# Shaping a Nanobody Against Thioredoxin

An exposed tryptophan, just ahead of the active-site cysteines, marks one edge of the binding site on this thioredoxin from an unclassified Armatimonadota bacterium. The site continues across a loop and a short helix. The binder was a nanobody, with both chains numbered sequentially. All structures and outcomes here came from computation, not measurement.

Target sequence: MSNPIIQLTTANFKSEVLDNETPILIDFWAPWCGPCRAMKPILAEVAETVAGKARIAQLNVDDEPEIASIFGISSIPTCYLMKGNRALTSFTGVLPPGEVASRILAKVDTV

Starting nanobody: QVQLVESGGGLVQAGGSLRLSCAASGRTSNILTMGWFRQAPGKERDIVAAIGIKSGLPYYADSVKGRFTISRDNAKNTVYLQMNSLKPEDTAVYYCNAQQRKGGYFDEESSWGQGTQVTVSS

Folding the sequences together gives this model.
């Protein structure tokens, strides 16, 4: 099952996140953030693990400062697990892929 | 350095509508978002809606989605909150908010209006 990582912008944020009830994990990142680069391979592995239950996305805070501001992003990498306009959980920093997947699955099975 | 002036609050019956306005003045460059928060007695101040100033992208709290609409008039530096199908639980002081970039990444300054009372009677 394919579960490609979605690149979020202002143009697709509403349709992919706010108006979509399928859970989505959003990685807020920037090119100048060293630790953020470690997240991409982690998220690719997580996407395989959670396929069919949650989607995985990234949002570049340099390109999308208004969305980052709405979510109150104060450090990166930061991830939010969203279901529509609700934040189910969030975390900062780099985590192992098993831990990220576990946090996603714990929330999608309860809501 | 940003002044926010709210208007449009008042008393309304359940099921009714109100339109809030918030005009920004002063140093309005670098405003990223404007929006509305509300605070009922004994409760924390909670987000109601926000809008990206350049993008126009709106965000709504779950409790108001489908009933409230936020919009912006760029020429007037004003945001509006159209509140339809009002419920007694919407009763609160509504505060306008602006988030402004100060210089560095994630270095934002919040500005707040003085608040406008919205009371929804049953």
């Amino acid at each position: 099952m394919s579960n490609p990582i979605i690149q979020l912008t202002t143009a697709n944020f509403k349709s992919e996140v706010l108006d979509n009830e399928t859970p989505i994990l959003i990685d807020f990142w920037a090119p100048w953030c060293g630790p953020c680069r470690a997240m991409k391979p982690i998220l690719a592995e997580v996407a395989e693990t959670v396929a069919g239950k949650a989607r995985i996305a990234q949002l570049n805070v340099d390109d999308e400062p208004e969305i980052a501001s709405i979510f109150g992003i104060s450090s990166i990498p930061t991830c939010y697990l969203m279901k529509g306009n609700r934040a189910l959980t969030s975390f900062t920093g780099v985590l192992p892929p098993g831990e990220v997947a576990s946090r996603i699955l714990a929330k999608v099975d309860t809501v | 350095q940003v002044q926010l002036v709210e208007s449009g609050g008042g008393l309304v019956q359940a099921g009714g509508s109100l339109r809030l306005s918030c005009a920004a003045s002063g140093r309005t460059s670098n405003i990223l978002t404007m929006g509305w928060f509300r605070q009922a007695p004994g409760k924390e101040r909670d987000i109601v809606a926000a809008i990206g100033i350049k993008s126009g992208l709106p965000y709504y709290a779950d409790s108001v989605k489908g009933r409230f609409t936020i919009s912006r008039d760029n020429a007037k530096n004003t945001v509006y909150l159209q509140m339809n199908s009002l419920k007694p639980e919407d009763t609160a002081v509504y505060y306008c908010n602006a988030q402004q970039r100060k210089g560095g990444y994630f270095d934002e300054e919040s500005s707040w209006g003085q608040g406008t009372q919205v009371t929804v009677s049953s």

Every substitution was made in the nanobody. Each design was built from, and compared with, the best one so far, called the working design.

## CDR1 and CDR2 along the helix

The first design made Ile53→Lys in CDR2, where the backbone hydrogen-bonded to target Glu66. Computed against the working design, the change was negative for binding. Lysine kept that bond, but binder Ser55 lost its packing on target Thr10. The lysine formed no salt bridge with Glu66, so its charge apparently bought nothing.

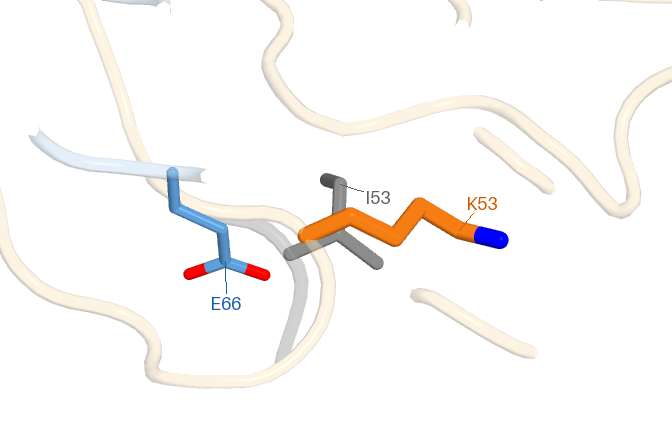
Ile53→Lys near target Glu66, with the old side chain gray, the new one orange and the target blue. Throughout, dashed lines are the polar contacts of just the one model drawn; some don't hold up in repeat predictions, and the text doesn't count them.

Leu32→Pro in CDR1 came with Glu108→Ala in CDR3. Both original residues packed against target Ser69, and the glutamate also hydrogen-bonded to it. Binding was predicted to be far poorer, and no reliable complex emerged. Proline may have distorted the loop, or alanine may have left too little contact.

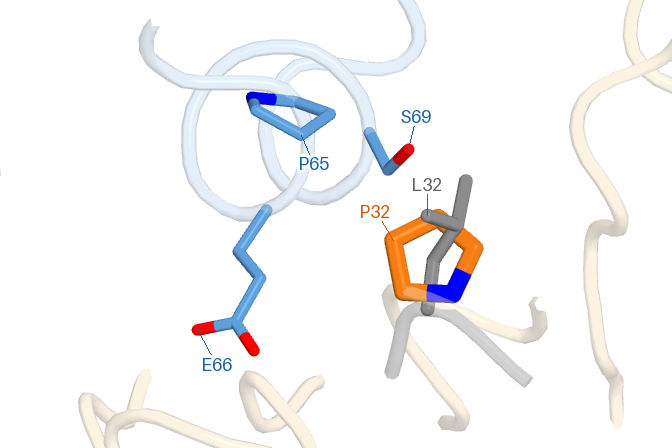
Leu32→Pro beside target Pro65, Glu66 and Ser69.

Next came Tyr59→His and Phe106→Asp. The tyrosine touched target Leu18, Ile70 and Asn85 and hydrogen-bonded to the Asn85 backbone, while the phenylalanine lay against target Trp32, Val61 and Ile73 through Ile76. The modelled effect was severely detrimental, leaving the placement uncertain. Both substitutions put more polar groups on largely nonpolar surfaces, and burying aspartate would be especially costly.

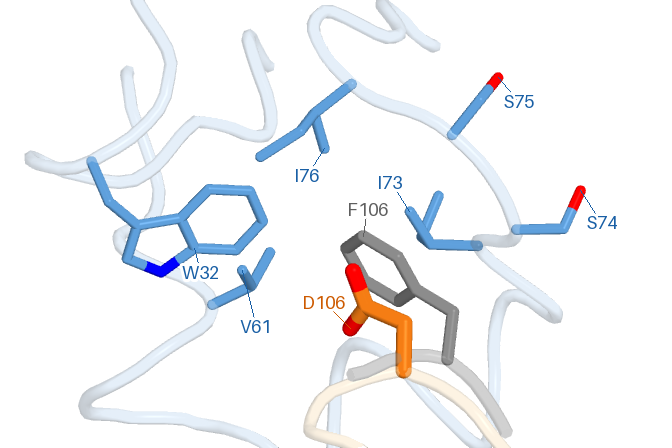
Phe106→Asp, overlaid on the earlier pose, with target Trp32, Val61 and Ile73 through Ile76.

Leu32→Lys and Lys54→Tyr replaced the leucine resting on target Ser69 and a lysine whose backbone bonded to target Glu66. The predicted interface was far worse than the working design's, with no trustworthy arrangement. Charge at position 32 or a ring at 54 could have disturbed the fit along the helix.

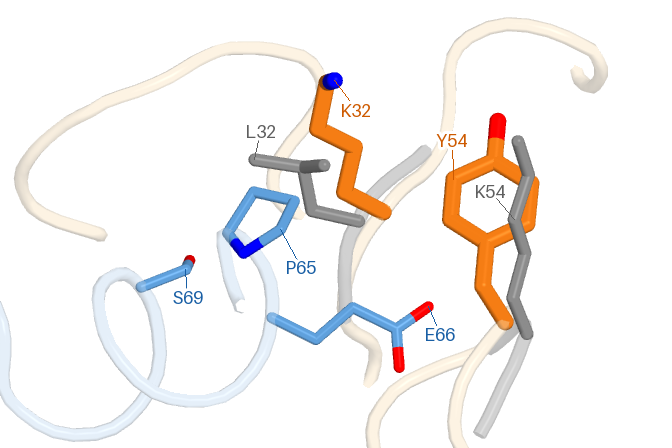
Leu32→Lys and Lys54→Tyr, overlaid on the earlier pose, near target Pro65, Glu66 and Ser69.

## Gly52 and the surrounding side chains

Binder Gly52 only grazed target Glu66 and Ile70, and binder Tyr105 leaned on target Trp32. After Gly52→Ala and Tyr105→Arg, predicted binding was reduced. Alanine packed on Glu66, arginine still reached Trp32, and binder Thr33 gained a hydrogen bond to target Ser69. These contacts did not explain the decline.

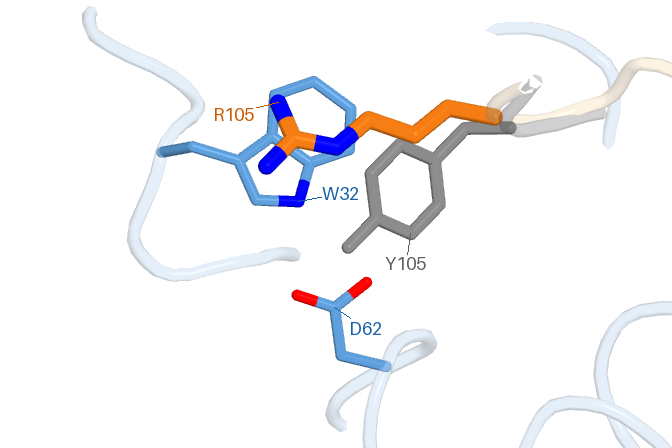
Tyr105→Arg beside target Trp32 and Asp62.

The same two positions then received Gly52→Tyr and Tyr105→Trp. This pair computed as strongly negative for binding, and the nanobody found no convincing position. Glycine's slight contact may have reflected a narrow gap with no room for a ring, although the larger tryptophan could also have contributed.

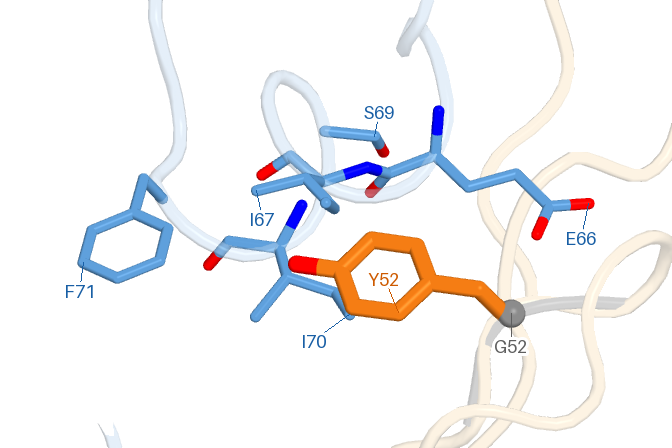
Gly52→Tyr, overlaid on the earlier pose, against target Glu66, Ile67, Ser69, Ile70 and Phe71.

Gly52→Ile was paired with Leu57→Trp, replacing a leucine that touched target Phe13 and Ile67. Binding was expected to be much poorer, and the model gave no dependable complex. Two enlarged side chains in one loop may have held CDR2 off the helix.

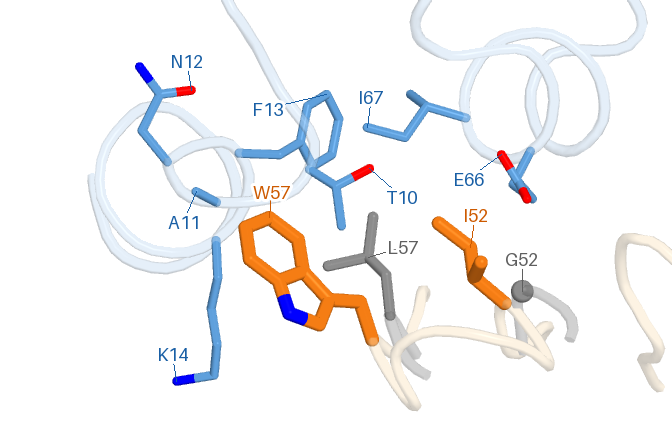
Gly52→Ile and Leu57→Trp near target Thr10, Phe13, Lys14, Glu66 and Ile67.

Gly52→Arg and Tyr59→Phe lengthened the residue facing target Glu66 and removed the hydroxyl from the ring bonded to target Asn85. The predicted effect was highly detrimental, with the binding geometry unresolved. Losing that hydrogen bond may have mattered. Every replacement of Gly52 had also accompanied a decline, suggesting crowding, though none was tested alone.

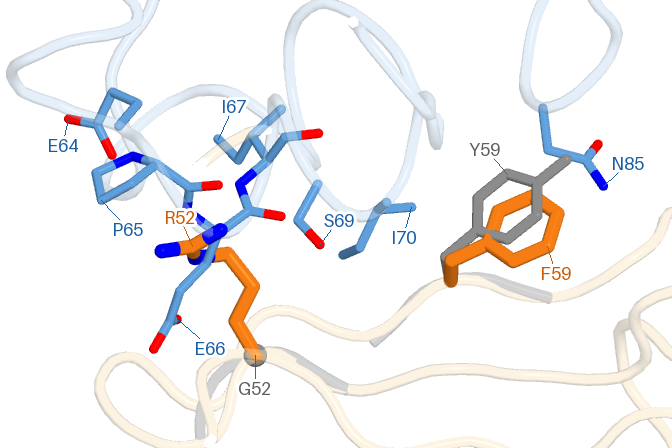
Gly52→Arg and Tyr59→Phe, overlaid on the earlier pose, near target Glu66, Ile70 and Asn85.

## The nonpolar patches under CDR2 and CDR3

Lys54→Arg kept the charge of a residue backbone-bonded to target Glu66, while Phe106→Gly removed the ring lying between target Trp32 and Ile76. The computed interface fell far below the working design's and had no credible pose. Stripping the ring from that broad patch seemed the likelier cause, but the two effects were not separated.

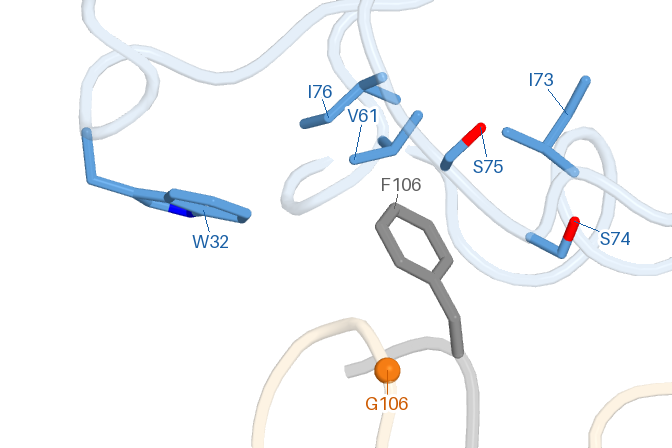
Phe106→Gly with target Trp32, Val61 and Ile73 through Ile76.

Leu57→Phe, made alone, altered the CDR2 side chain touching target Phe13 and Ile67. Predicted binding improved, and this became the working design. The ring kept both contacts and added target Thr10, Leu18 and Ile70, probably filling the hydrophobic patch more completely than leucine. Binder Ala50 also reached Ile70, and binder Lys65 gained a hydrogen bond to target Asn85, against small packing losses at binder Ser55 and Tyr59.

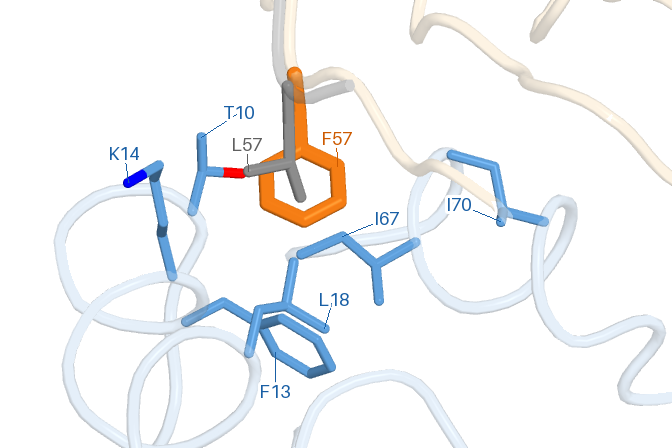
Leu57→Phe among target Thr10, Phe13, Lys14, Leu18, Ile67 and Ile70.

Tyr105→Arg returned with Glu108→Leu, changing the residues on target Trp32 and Ser69, respectively. The computed result was flat for binding, so neither was kept. Arginine still touched Trp32, and leucine packed on Ser69 without glutamate's hydrogen bond. Binder Thr33 bonded to Ser69 instead, perhaps compensating, while binder Phe57 lost target Ile70.

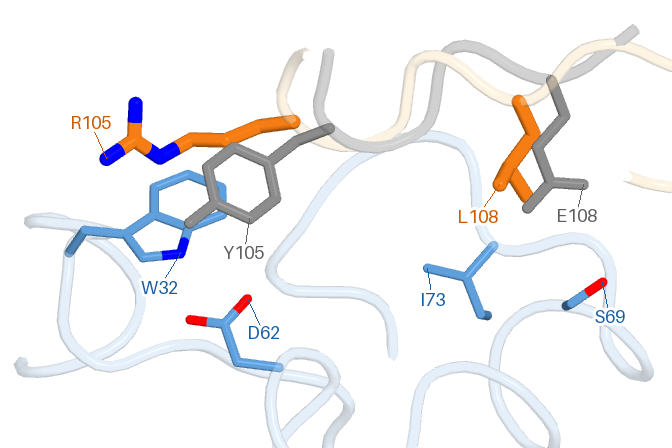
Tyr105→Arg and Glu108→Leu near target Trp32, Asp62, Ser69 and Ile73.

Ser55→Ala and Tyr105→Phe each removed a hydroxyl. The serine had hydrogen-bonded to target Glu66 through both backbone and side chain, and the tyrosine had touched target Trp32. Binding was predicted to be far poorer, with no well-defined complex. Since position 105 had accepted arginine in the preceding design, suspicion fell mainly on the lost serine bond.

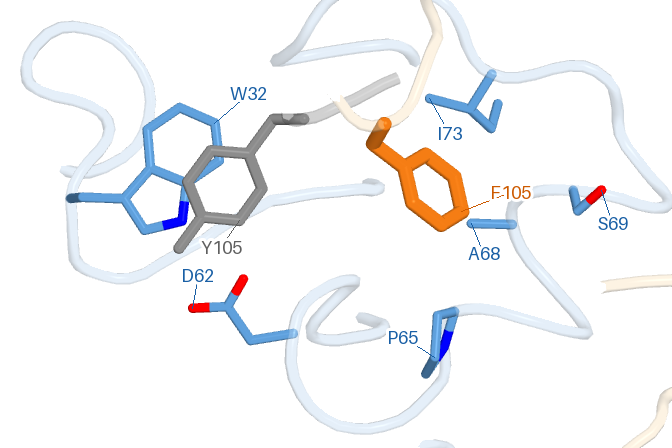
Tyr105→Phe, overlaid on the earlier pose, near target Trp32, Asp62, Pro65 and Ile73.

## The loops around target Ser69

Thr33→Ser trimmed a CDR1 residue that had packed on target Glu66 and Ile70, while Glu108→Leu again replaced the glutamate bonded to target Ser69. The modelled effect was favorable, and both entered the working design. Ser33 hydrogen-bonded to Ser69, and Leu108 touched Ser69 and target Gly72. Binder Leu32, Tyr59 and Gln99 gained contacts with target Pro65, Phe71 and Ser69, respectively, while binder Phe57 and Lys65 lost some. The smaller serine may have let the loops settle closer, but neither substitution was isolated.

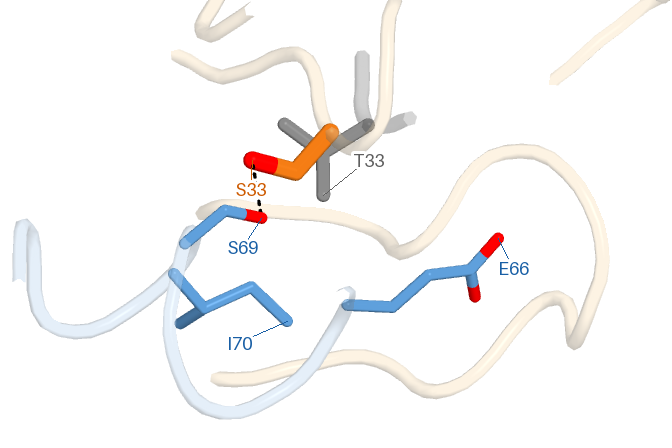
Thr33→Ser beside target Glu66, Ser69 and Ile70.

Binder Leu32 now lay on target Pro65 and Ser69, and binder Phe106 had shifted to touch target Val61, Pro65, Ala68 and Ile73. With Leu32→Phe and Phe106→Met, the predicted interface was much worse than the working design's, and its geometry was doubtful. Both positions stayed hydrophobic, pointing to shape as the problem.

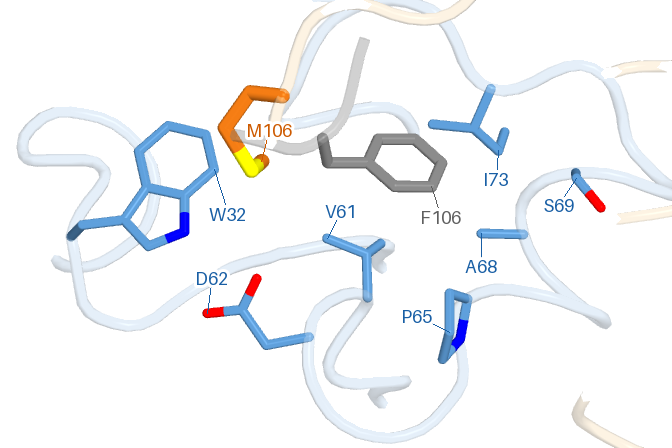
Phe106→Met, overlaid on the earlier pose, near target Trp32, Val61, Pro65, Ala68 and Ile73.

Leu32→His then changed only the residue on target Pro65 and Ser69. Predicted binding dropped sharply, and no reliable placement remained. This single substitution showed that position 32 was sensitive. Together with the proline, lysine and phenylalanine designs, it suggested a need for both the shape and the nonpolar character of leucine.

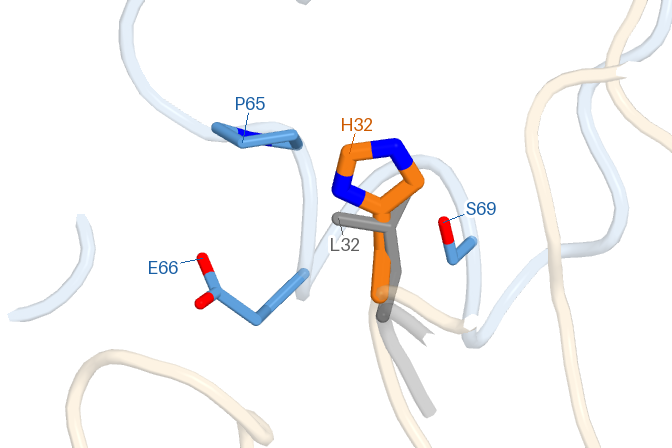
Leu32→His beside target Pro65, Glu66 and Ser69.

In CDR3, Gln99→Arg replaced a residue touching target Ser69, and Phe106→Ile replaced the ring on target Val61, Pro65, Ala68 and Ile73. The pair computed as positive for binding and was carried forward. Arg99 hydrogen-bonded to the backbone of target Ser69 and Ile70 and packed on Gly72, plausibly because arginine suits the free carbonyls at the end of a helix. Ile106 covered target Trp32 and Ser74 through Ile76, and binder Leu108 moved from Ser69 toward Ile73. Either substitution, or both, could have supplied the gain.

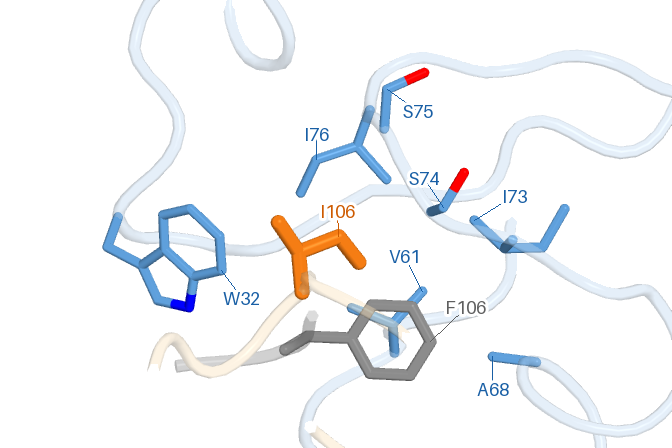
Phe106→Ile among target Trp32, Val61, Ala68 and Ile73 through Ile76.

Ser33→Gly and Phe57→Gly removed the serine that bonded to target Ser69 and touched Ile70, and the ring covering target Thr10, Phe13 and Leu18. Binding was expected to be far poorer, and the complex could not be placed with confidence. Losing two anchors while loosening both loops was the probable reason.

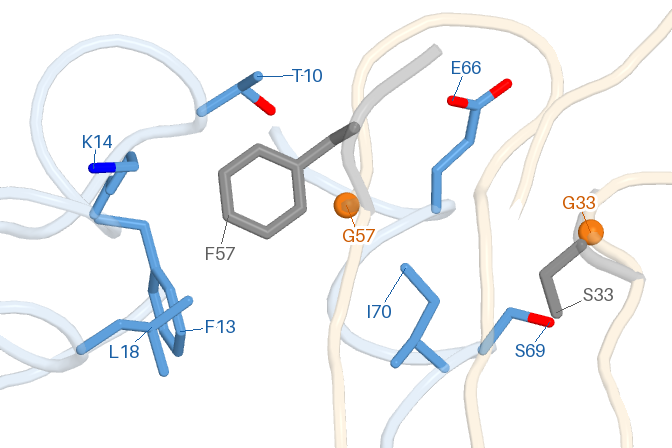
Ser33→Gly and Phe57→Gly, overlaid on the earlier pose, near target Thr10, Phe13, Leu18, Ser69 and Ile70.

## What the target wants

The best design carried Thr33→Ser, Leu57→Phe, Gln99→Arg, Phe106→Ile and Glu108→Leu. Its interface was modelled with confidence, and its predicted binding was far better than that of the starting nanobody.

Final nanobody: QVQLVESGGGLVQAGGSLRLSCAASGRTSNILSMGWFRQAPGKERDIVAAIGIKSGFPYYADSVKGRFTISRDNAKNTVYLQMNSLKPEDTAVYYCNARQRKGGYIDLESSWGQGTQVTVSS

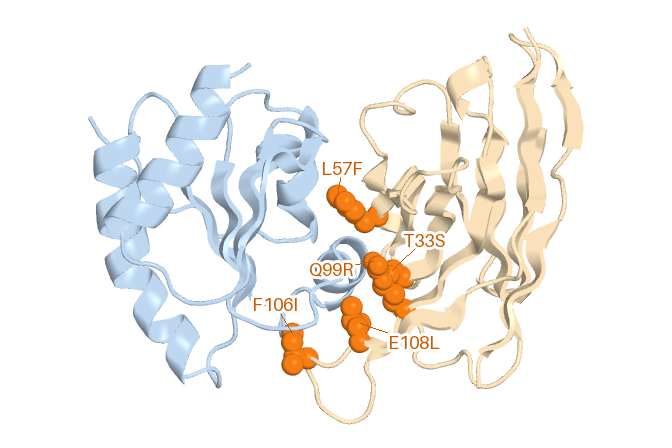
The final complex, with the target pale blue, the nanobody pale orange and the substituted side chains as orange spheres.

The predictions favored nonpolar cover on both sides of the target's short helix. On one side, binder Phe57 lay on target Thr10, Phe13 and Leu18, the only gain traced to a single substitution. Beside it, binder Tyr59 covered target Leu18, Ile70 and Phe71 and bonded to the Asn85 backbone. On the other side, binder Ile106 and Leu108 covered target Trp32 and the loop from Gly72 to Ile76.

Along the helix, the predictions favored leucine at binder position 32 and well-placed hydrogen-bond donors. The backbone of binder residues 53 to 55 and the Ser55 hydroxyl held target Glu66, binder Ser33 met target Ser69, and binder Arg99 reached the backbone at the helix end.

The predictions disfavored histidine at binder position 32 and lysine at 53. With less certainty, because the substitutions came in pairs, they also argued against other replacements of Leu32, any side chain at 52, removing the hydroxyl at 55 or 59, glycine or tryptophan at 57, and glycine, aspartate or methionine at 106.